Nanobody variants against SpoIIID

The target was the sporulation transcriptional regulator SpoIIID from Clostridia.

Target sequence: MYAYIEERVLSLAEYIIEHESTVRAAAREFGISKSTVHQDMQTRLRQLDPMLAKEVRAILNKNKEERHIRGGMATYRKYKGEDHI

Starting nanobody, numbered sequentially rather than by an antibody scheme: QVQLVESGGGLVQPGGSLRLSCAASGRISVSSYAYRMAWFRQAPGQGLEAVATISLRRGRTYYADSVKGRFTISRDNSKNTLYLQMNSLRAEDTAVYYCAAIALRNGDVVYWGQGTLVTVSS

Computed backbone of the complex, before any changes:
Amino acid sequence: MYAYIEERVLSLAEYIIEHESTVRAAAREFGISKSTVHQDMQTRLRQLDPMLAKEVRAILNKNKEERHIRGGMATYRKYKGEDHI
Amino acid sequence: QVQLVESGGGLVQPGGSLRLSCAASGRISVSSYAYRMAWFRQAPGQGLEAVATISLRRGRTYYADSVKGRFTISRDNSKNTLYLQMNSLRAEDTAVYYCAAIALRNGDVVYWGQGTLVTVSS
């Protein structure tokens, strides 16, 4: 694993934890794809620091649940033509 | 575009010490998650050499073999400033030293300073 990739993985993890970031927001911040964020956080981070990987997964799972709520509100907007949040 | 400004270069005797500073401004933060900060150097007639890099994680410093044990990279987040402490200087360390920001997305340098000259001579 190249040194910059290792550093990206660790920096990405710190960013997600500190900001309680979504995958999309982290991808935007680092200028990488969501697919790269997933690979970095699921495969690469687990190999580098399993404890940190657990912390990141907890954040992402929480945000996934909140995105489902947002997704429902977005669908509501589409059919109602107005966002109530 | 110059958003990194180096200082602290000069003439020093072999065995001496210098501390280089790199003030970052504008869109650059030495504490940015998306970048790794670095020092490069270019001796006369030579290519660029990566001297040291630092990221937000302390254990993620990197040094060229030629400077290990003599040079220390550090940063002060409150001053948005990167440092290179250079000890036990040798004639071979004579070069223009550049501060740089390396994007973690692909490992490319995206910002360069203008450089500061370090001359190690008797």

Nothing was measured in an assay; all structures and effects on binding are a model's predictions.

1. With A34R+S55K, the binder was predicted to grip the target worse than the starting design, which served as the first reference. A34 in CDR1 had rested against target F30, and S55 in CDR2 had hydrogen-bonded to target E7. The mutant could not be placed reliably. Long, charged side chains may have crowded sites suited to small ones, though neither edit could be blamed individually.

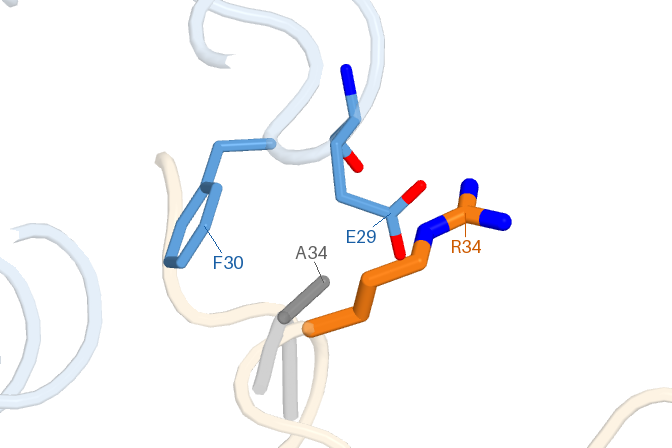
A34R laid onto the reference pose near target E29 and F30, with the old side chain in gray, the new one in orange and target residues in blue. The close-ups each come from a single predicted structure, whose polar contacts are dashed; only those that persist from model to model count as bonds in the text.

2. Modeling suggested that, upon V30D, the binder lost a great deal of affinity. V30 in CDR1 had made no lasting contact with the target, and the mutant's binding mode was uncertain, so contacts did not explain the loss. Aspartate may have unsettled the loop or been repelled by the acidic binding site.

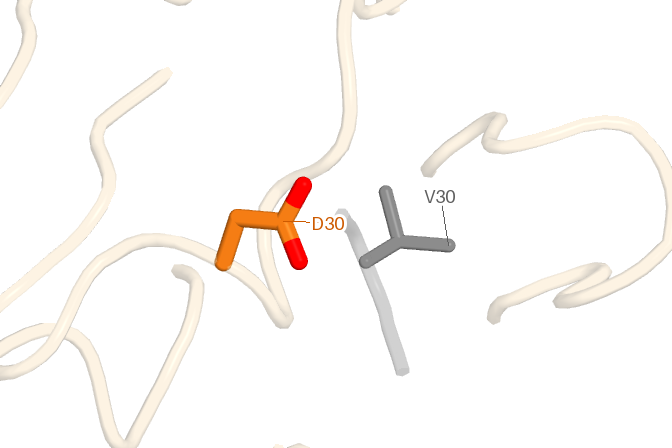
V30D laid onto the reference pose, with no target residue near enough to draw.

3. My read on L104S was a probable loss in predicted affinity. L104 in CDR3 had lain against target E7 and R8, whose side chains offer nonpolar stems beneath their charged tips. The mutant had no dependable pose, and a small, polar serine presumably could not cover that surface.

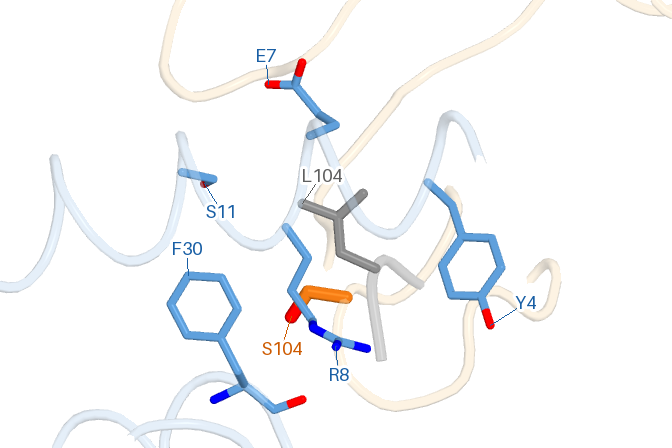
L104S laid onto the reference pose among target Y4, E7, R8, S11 and F30.

4. The modeled complex bearing R36A was likely tighter than the reference. R36 in CDR1 had leaned on target E7 without forming a salt bridge, whereas alanine made no persistent contact. Losing a contact did not itself explain the gain, but confining a bulky charge with no good partner may have cost more than it returned. R36A was carried forward in the new reference.

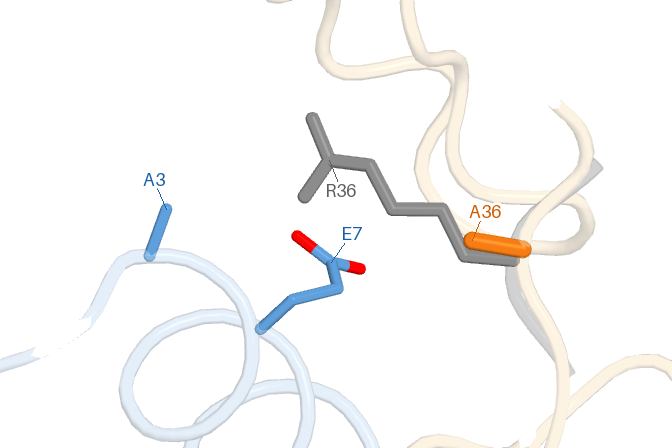
R36A beside target A3 and E7.

5. For the Y33R mutant, the predicted verdict was a severely impaired binder. Y33 in CDR1 had nestled among target E14, Y15, H19 and F30, with a hydrogen bond to E18 and a backbone hydrogen bond to S11. No trustworthy pose emerged with arginine. Despite the nearby glutamates, a flexible cation was apparently a poor substitute for a flat ring in this partly aromatic pocket.

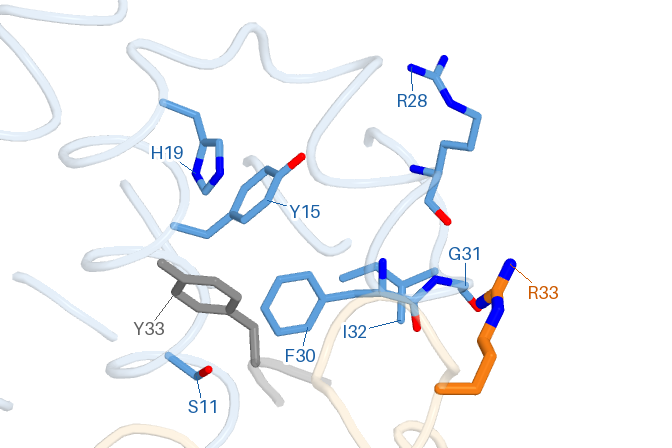
Y33R laid onto the reference pose near target S11, Y15, H19 and F30.

6. With Y33V, the binder was expected to hold the target far more weakly. The model could not settle on a placement for this mutant either. Valine is nonpolar but too short to span target E14, Y15, H19 and F30 as tyrosine had, suggesting that the pocket needed size and shape as well as hydrophobicity.

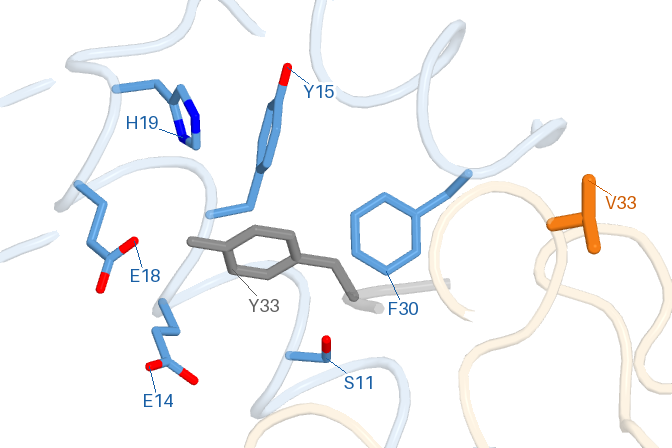
Y33V laid onto the reference pose near target E14, Y15, E18, H19 and F30.

7. Modeling suggested that R58L+L104Y cost the binder affinity. R58 in CDR2 had only grazed target L10 and E14, while L104 had sat against target E7 and R8. The mutant's contacts could not be assigned with confidence. Either the lost charge near a glutamate or the added bulk in CDR3 could have been responsible.

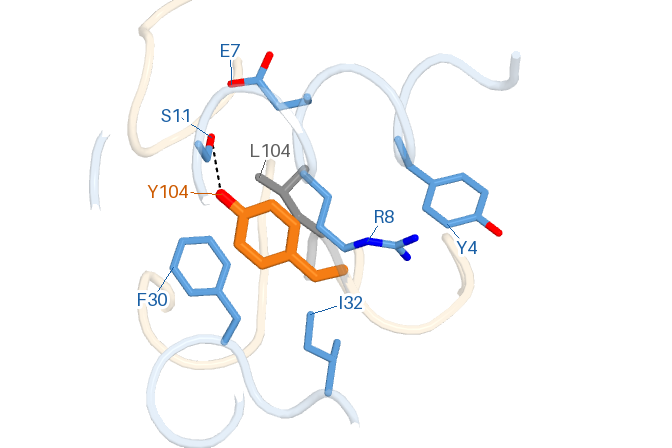
L104Y near target Y4, E7, R8, F30 and I32.

8. I read R58N+L104F as a probable large drop in computed affinity. Again a charge was removed near target E14 and a ring replaced the leucine on target E7 and R8, and again no reliable pose resulted. Omitting tyrosine's hydroxyl brought no rescue, although the different residue at binder position 58 confounded that comparison.

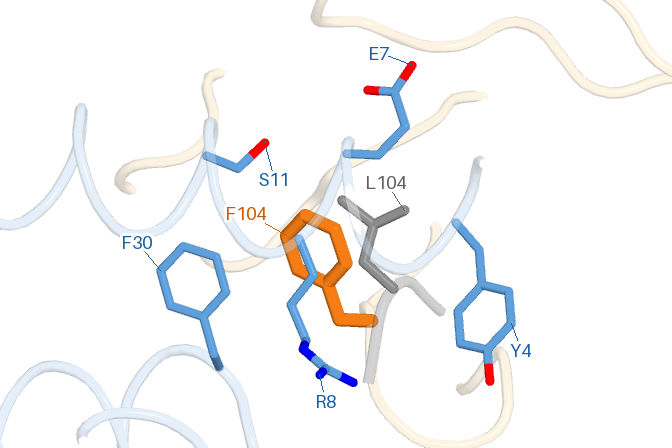
L104F near target Y4, E7, R8, S11 and F30.

9. The complex bearing L104Y alone was predicted to be looser than the reference. Tyrosine lay against target R8 and F30 and made a backbone hydrogen bond to R8, but the binder shifted. Its Y35 reached target Y4 and E7, and its R57 paired with target E29, while its Y33 lost hold of target S11, E14 and Y15. The larger ring seemed to fit only at the expense of the Y33 pocket, and it was harmful even with R58 intact.

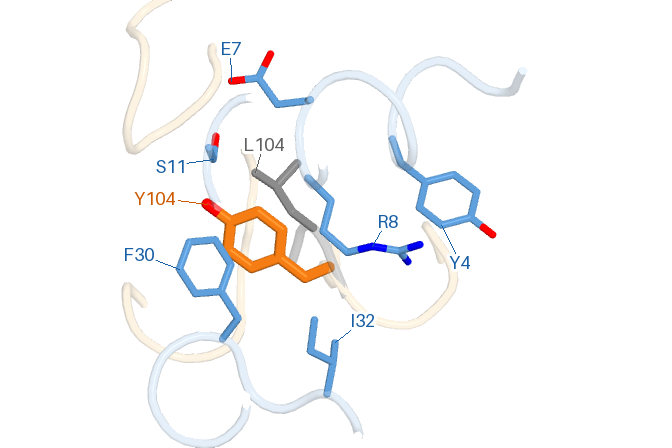
L104Y with target Y4, E7, R8, S11, F30 and I32.

10. The computed verdict on L56G was an improved binder. L56 in CDR2 had no consistent target contact, and glycine only brushed target S11 and E14. Nearby salt bridges rearranged: binder R60 gave up target E6 and took over target E14 from binder R57. Removing the side chain may have let the loop settle more comfortably against the helix. L56G joined R36A in the reference.

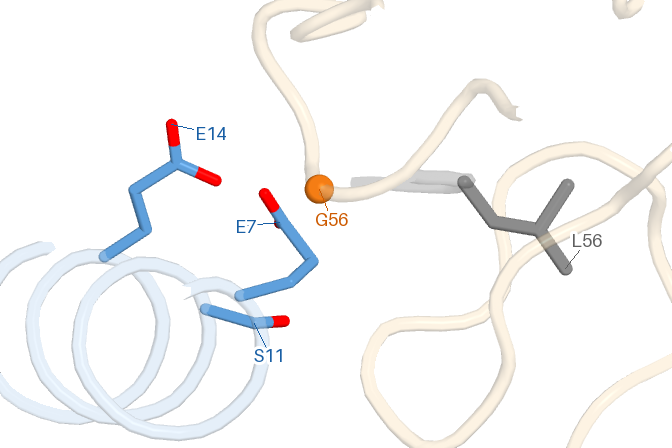
L56G near target E7, S11 and E14, with the previous binder laid onto the new pose.

11. With N106G, the binder's predicted grip weakened. Both residues at this CDR3 position only skimmed target Y4, and binder A34 even gained contact with target F30, so the contacts did not account for the result. Glycine may have made this loop too flexible.

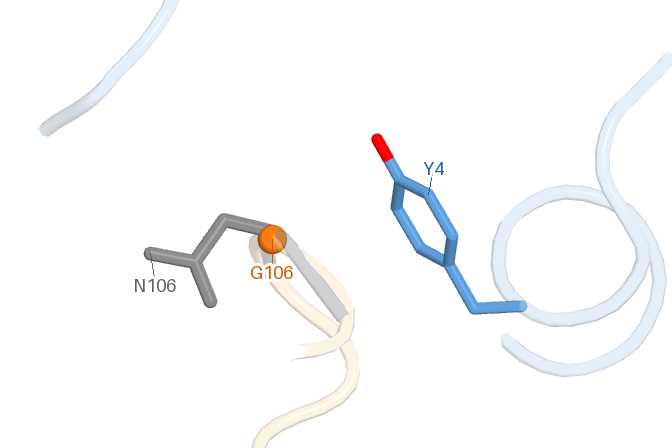
N106G beside target Y4.

12. Modeling indicated that, upon R105I, affinity fell sharply. R105 in CDR3 had made a backbone hydrogen bond to target R8, and the mutant could not be positioned with any certainty. Such a bond does not require arginine, but beta-branched isoleucine may have distorted the loop presenting it, or the positive charge may have mattered.

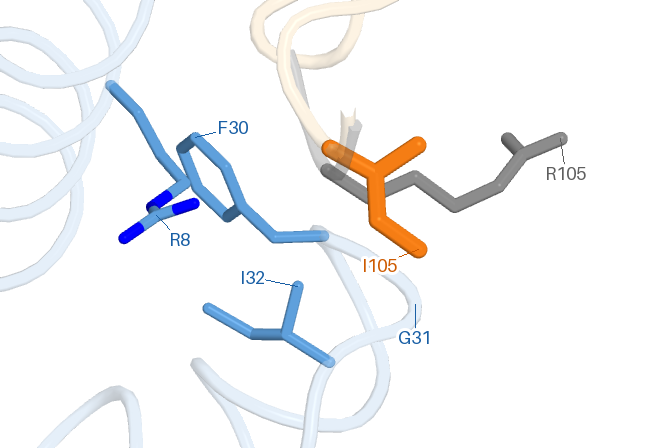
R105I near target R8, F30, G31 and I32.

13. My read on S55G+V110D was a probable gain in predicted affinity. Binder position 55 lost its hydrogen bond to target E7, but neighboring G56 gained a backbone hydrogen bond to the same residue. Position 110 in CDR3 stayed clear of steady contact before and after. A closer fit of the CDR2 backbone was a plausible cause, though neither edit was tested alone. Both entered the reference.

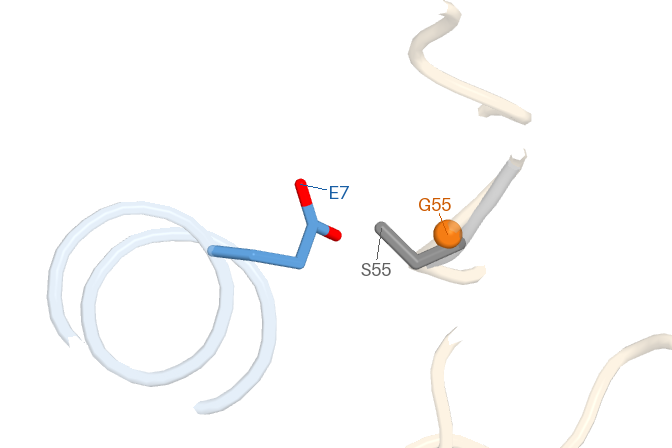
S55G beside target E7.

14. The modeled complex bearing G107M was likely much looser than the reference. G107 in CDR3 had scarcely reached target Y4, whereas methionine pressed against Y4 and I5, and binder R105 gained contact with target G31. The added contacts left the loss unexplained. The loop may have relied on a backbone shape that glycine adopts easily.

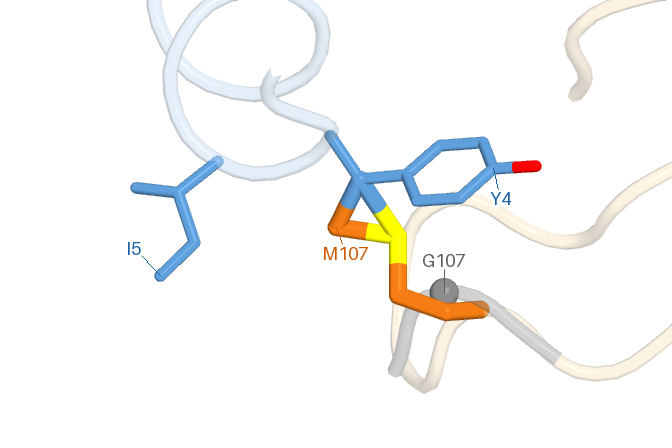
G107M beside target Y4 and I5.

15. For G56N+R60V, the model's verdict was an impaired binder. N56 kept the backbone hydrogen bond to target E7, lay against S11, and added hydrogen bonds to the target's L10 backbone and E14. R60, also in CDR2, had formed salt bridges with target E7 and E14 and covered L10, but valine only brushed E7 and L10. The lost bridges probably outweighed the new bonds, although the edits were not separated.

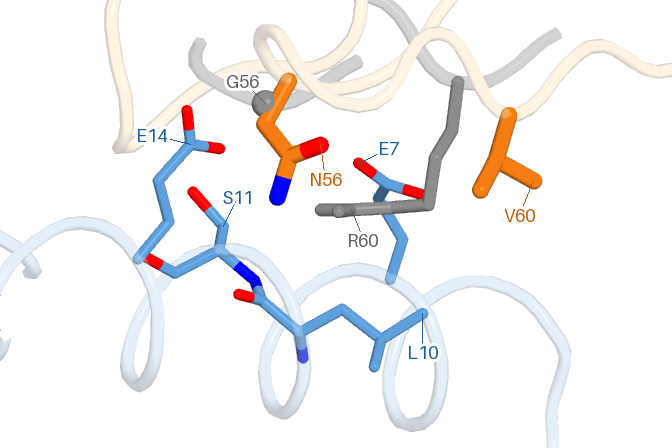
G56N+R60V near target E7, L10, S11 and E14.

16. With L104D, the binder was predicted to grip far worse. In the reference, L104 now nestled against target Y4, E7 and R8, with a backbone hydrogen bond to R8. The mutant yielded no credible pose. Aspartate presumably both removed nonpolar packing and brought a repelling charge close to target E7.

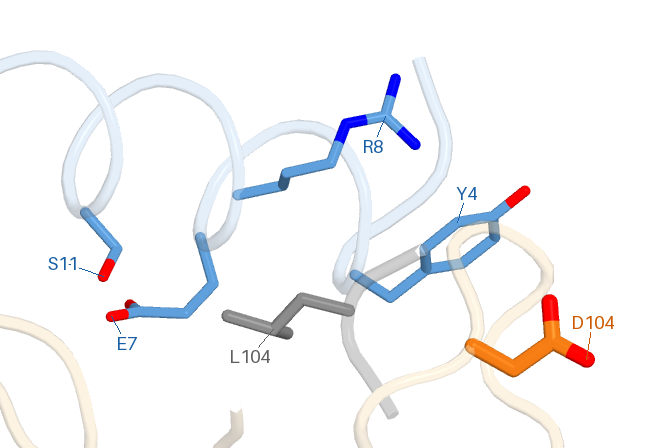
L104D laid onto the reference pose near target Y4, E7, R8 and S11.

17. Modeling suggested a large loss of affinity upon R60Y. Tyrosine still rested on target L10 but could not replace the salt bridges to E7 and E14, and binder R57 also lost its bridge to target E18. This single edit suggested that packing at position 60 was not enough without the charge.

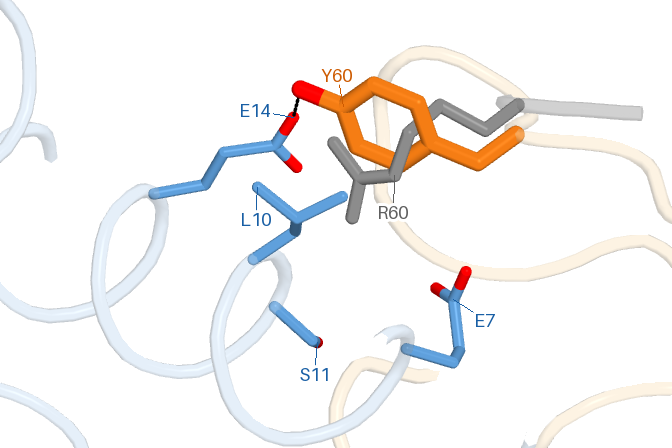
R60Y near target E7, L10, S11 and E14.

18. I read R57K+R60T as probably lowering the computed affinity. In CDR2, K57 kept the salt bridge to target E18 but not arginine's packing there or its backbone hydrogen bond to target E14. T60 lost both bridges and the packing on target L10, only grazing E7. Binder S31 gained a hydrogen bond to target E29, and binder A34 met target F30, apparently without compensating. The result fit the other R60 mutants, but R57K's share was unknown.

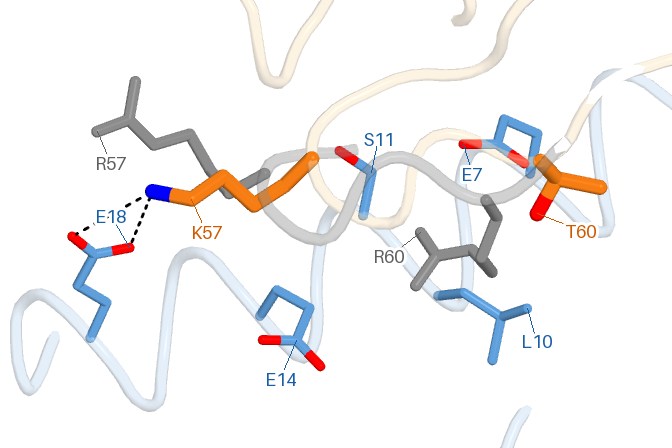
R57K+R60T near target E7, L10, S11, E14 and E18.

19. The complex bearing Y33F was predicted to be about as tight as the reference. Phenylalanine kept the backbone hydrogen bond to target S11 and the packing against E14, Y15, H19 and F30, and it rested against target E18 instead of hydrogen-bonding to it. The ring therefore seemed to matter much more than the hydroxyl. The reference retained tyrosine.

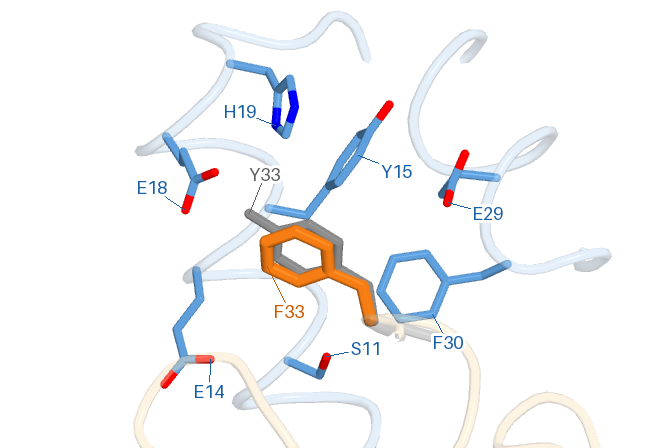
Y33F among target S11, E14, Y15, E18, H19 and F30.

The best design was mutant 13, carrying R36A+S55G+L56G+V110D. It was predicted to bind far better than the starting design, with a confidently modeled interface.

Final sequence: QVQLVESGGGLVQPGGSLRLSCAASGRISVSSYAYAMAWFRQAPGQGLEAVATIGGRRGRTYYADSVKGRFTISRDNSKNTLYLQMNSLRAEDTAVYYCAAIALRNGDVDYWGQGTLVTVSS

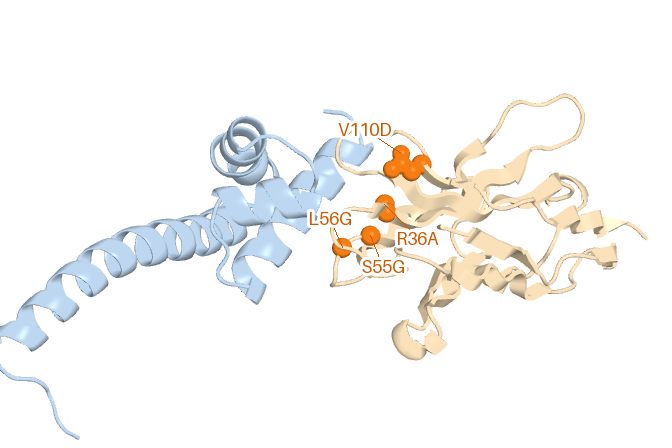
The whole final complex, with the target in pale blue, the binder in pale orange and side chains that differ from the start as orange spheres.

The predictions favored a binder that packs against this largely helical site at two points and pairs with its glutamates. Binder position 33 needed an aromatic ring, tyrosine or phenylalanine, against target E14, Y15, H19 and F30. Position 104 did best with leucine against target Y4, E7 and R8, with both L104 and R105 making backbone hydrogen bonds to R8. In CDR2, arginines matched the target's acidic stripe: R57 paired with E18, R58 with E14, and R60, for which the evidence was clearest, with both E7 and E14.

Around those anchors, the predictions favored small binder residues: alanine at 36, glycine at 56, and glycine at 55 in combination with D110. They argued against removing the ring at 33, putting polar or aromatic residues at 104, and giving up arginine at 60 or 105. V30D, N106G and G107M were also disfavored, so a loop position with little target contact was not necessarily free to change, and extra contacts did not guarantee tighter predicted binding.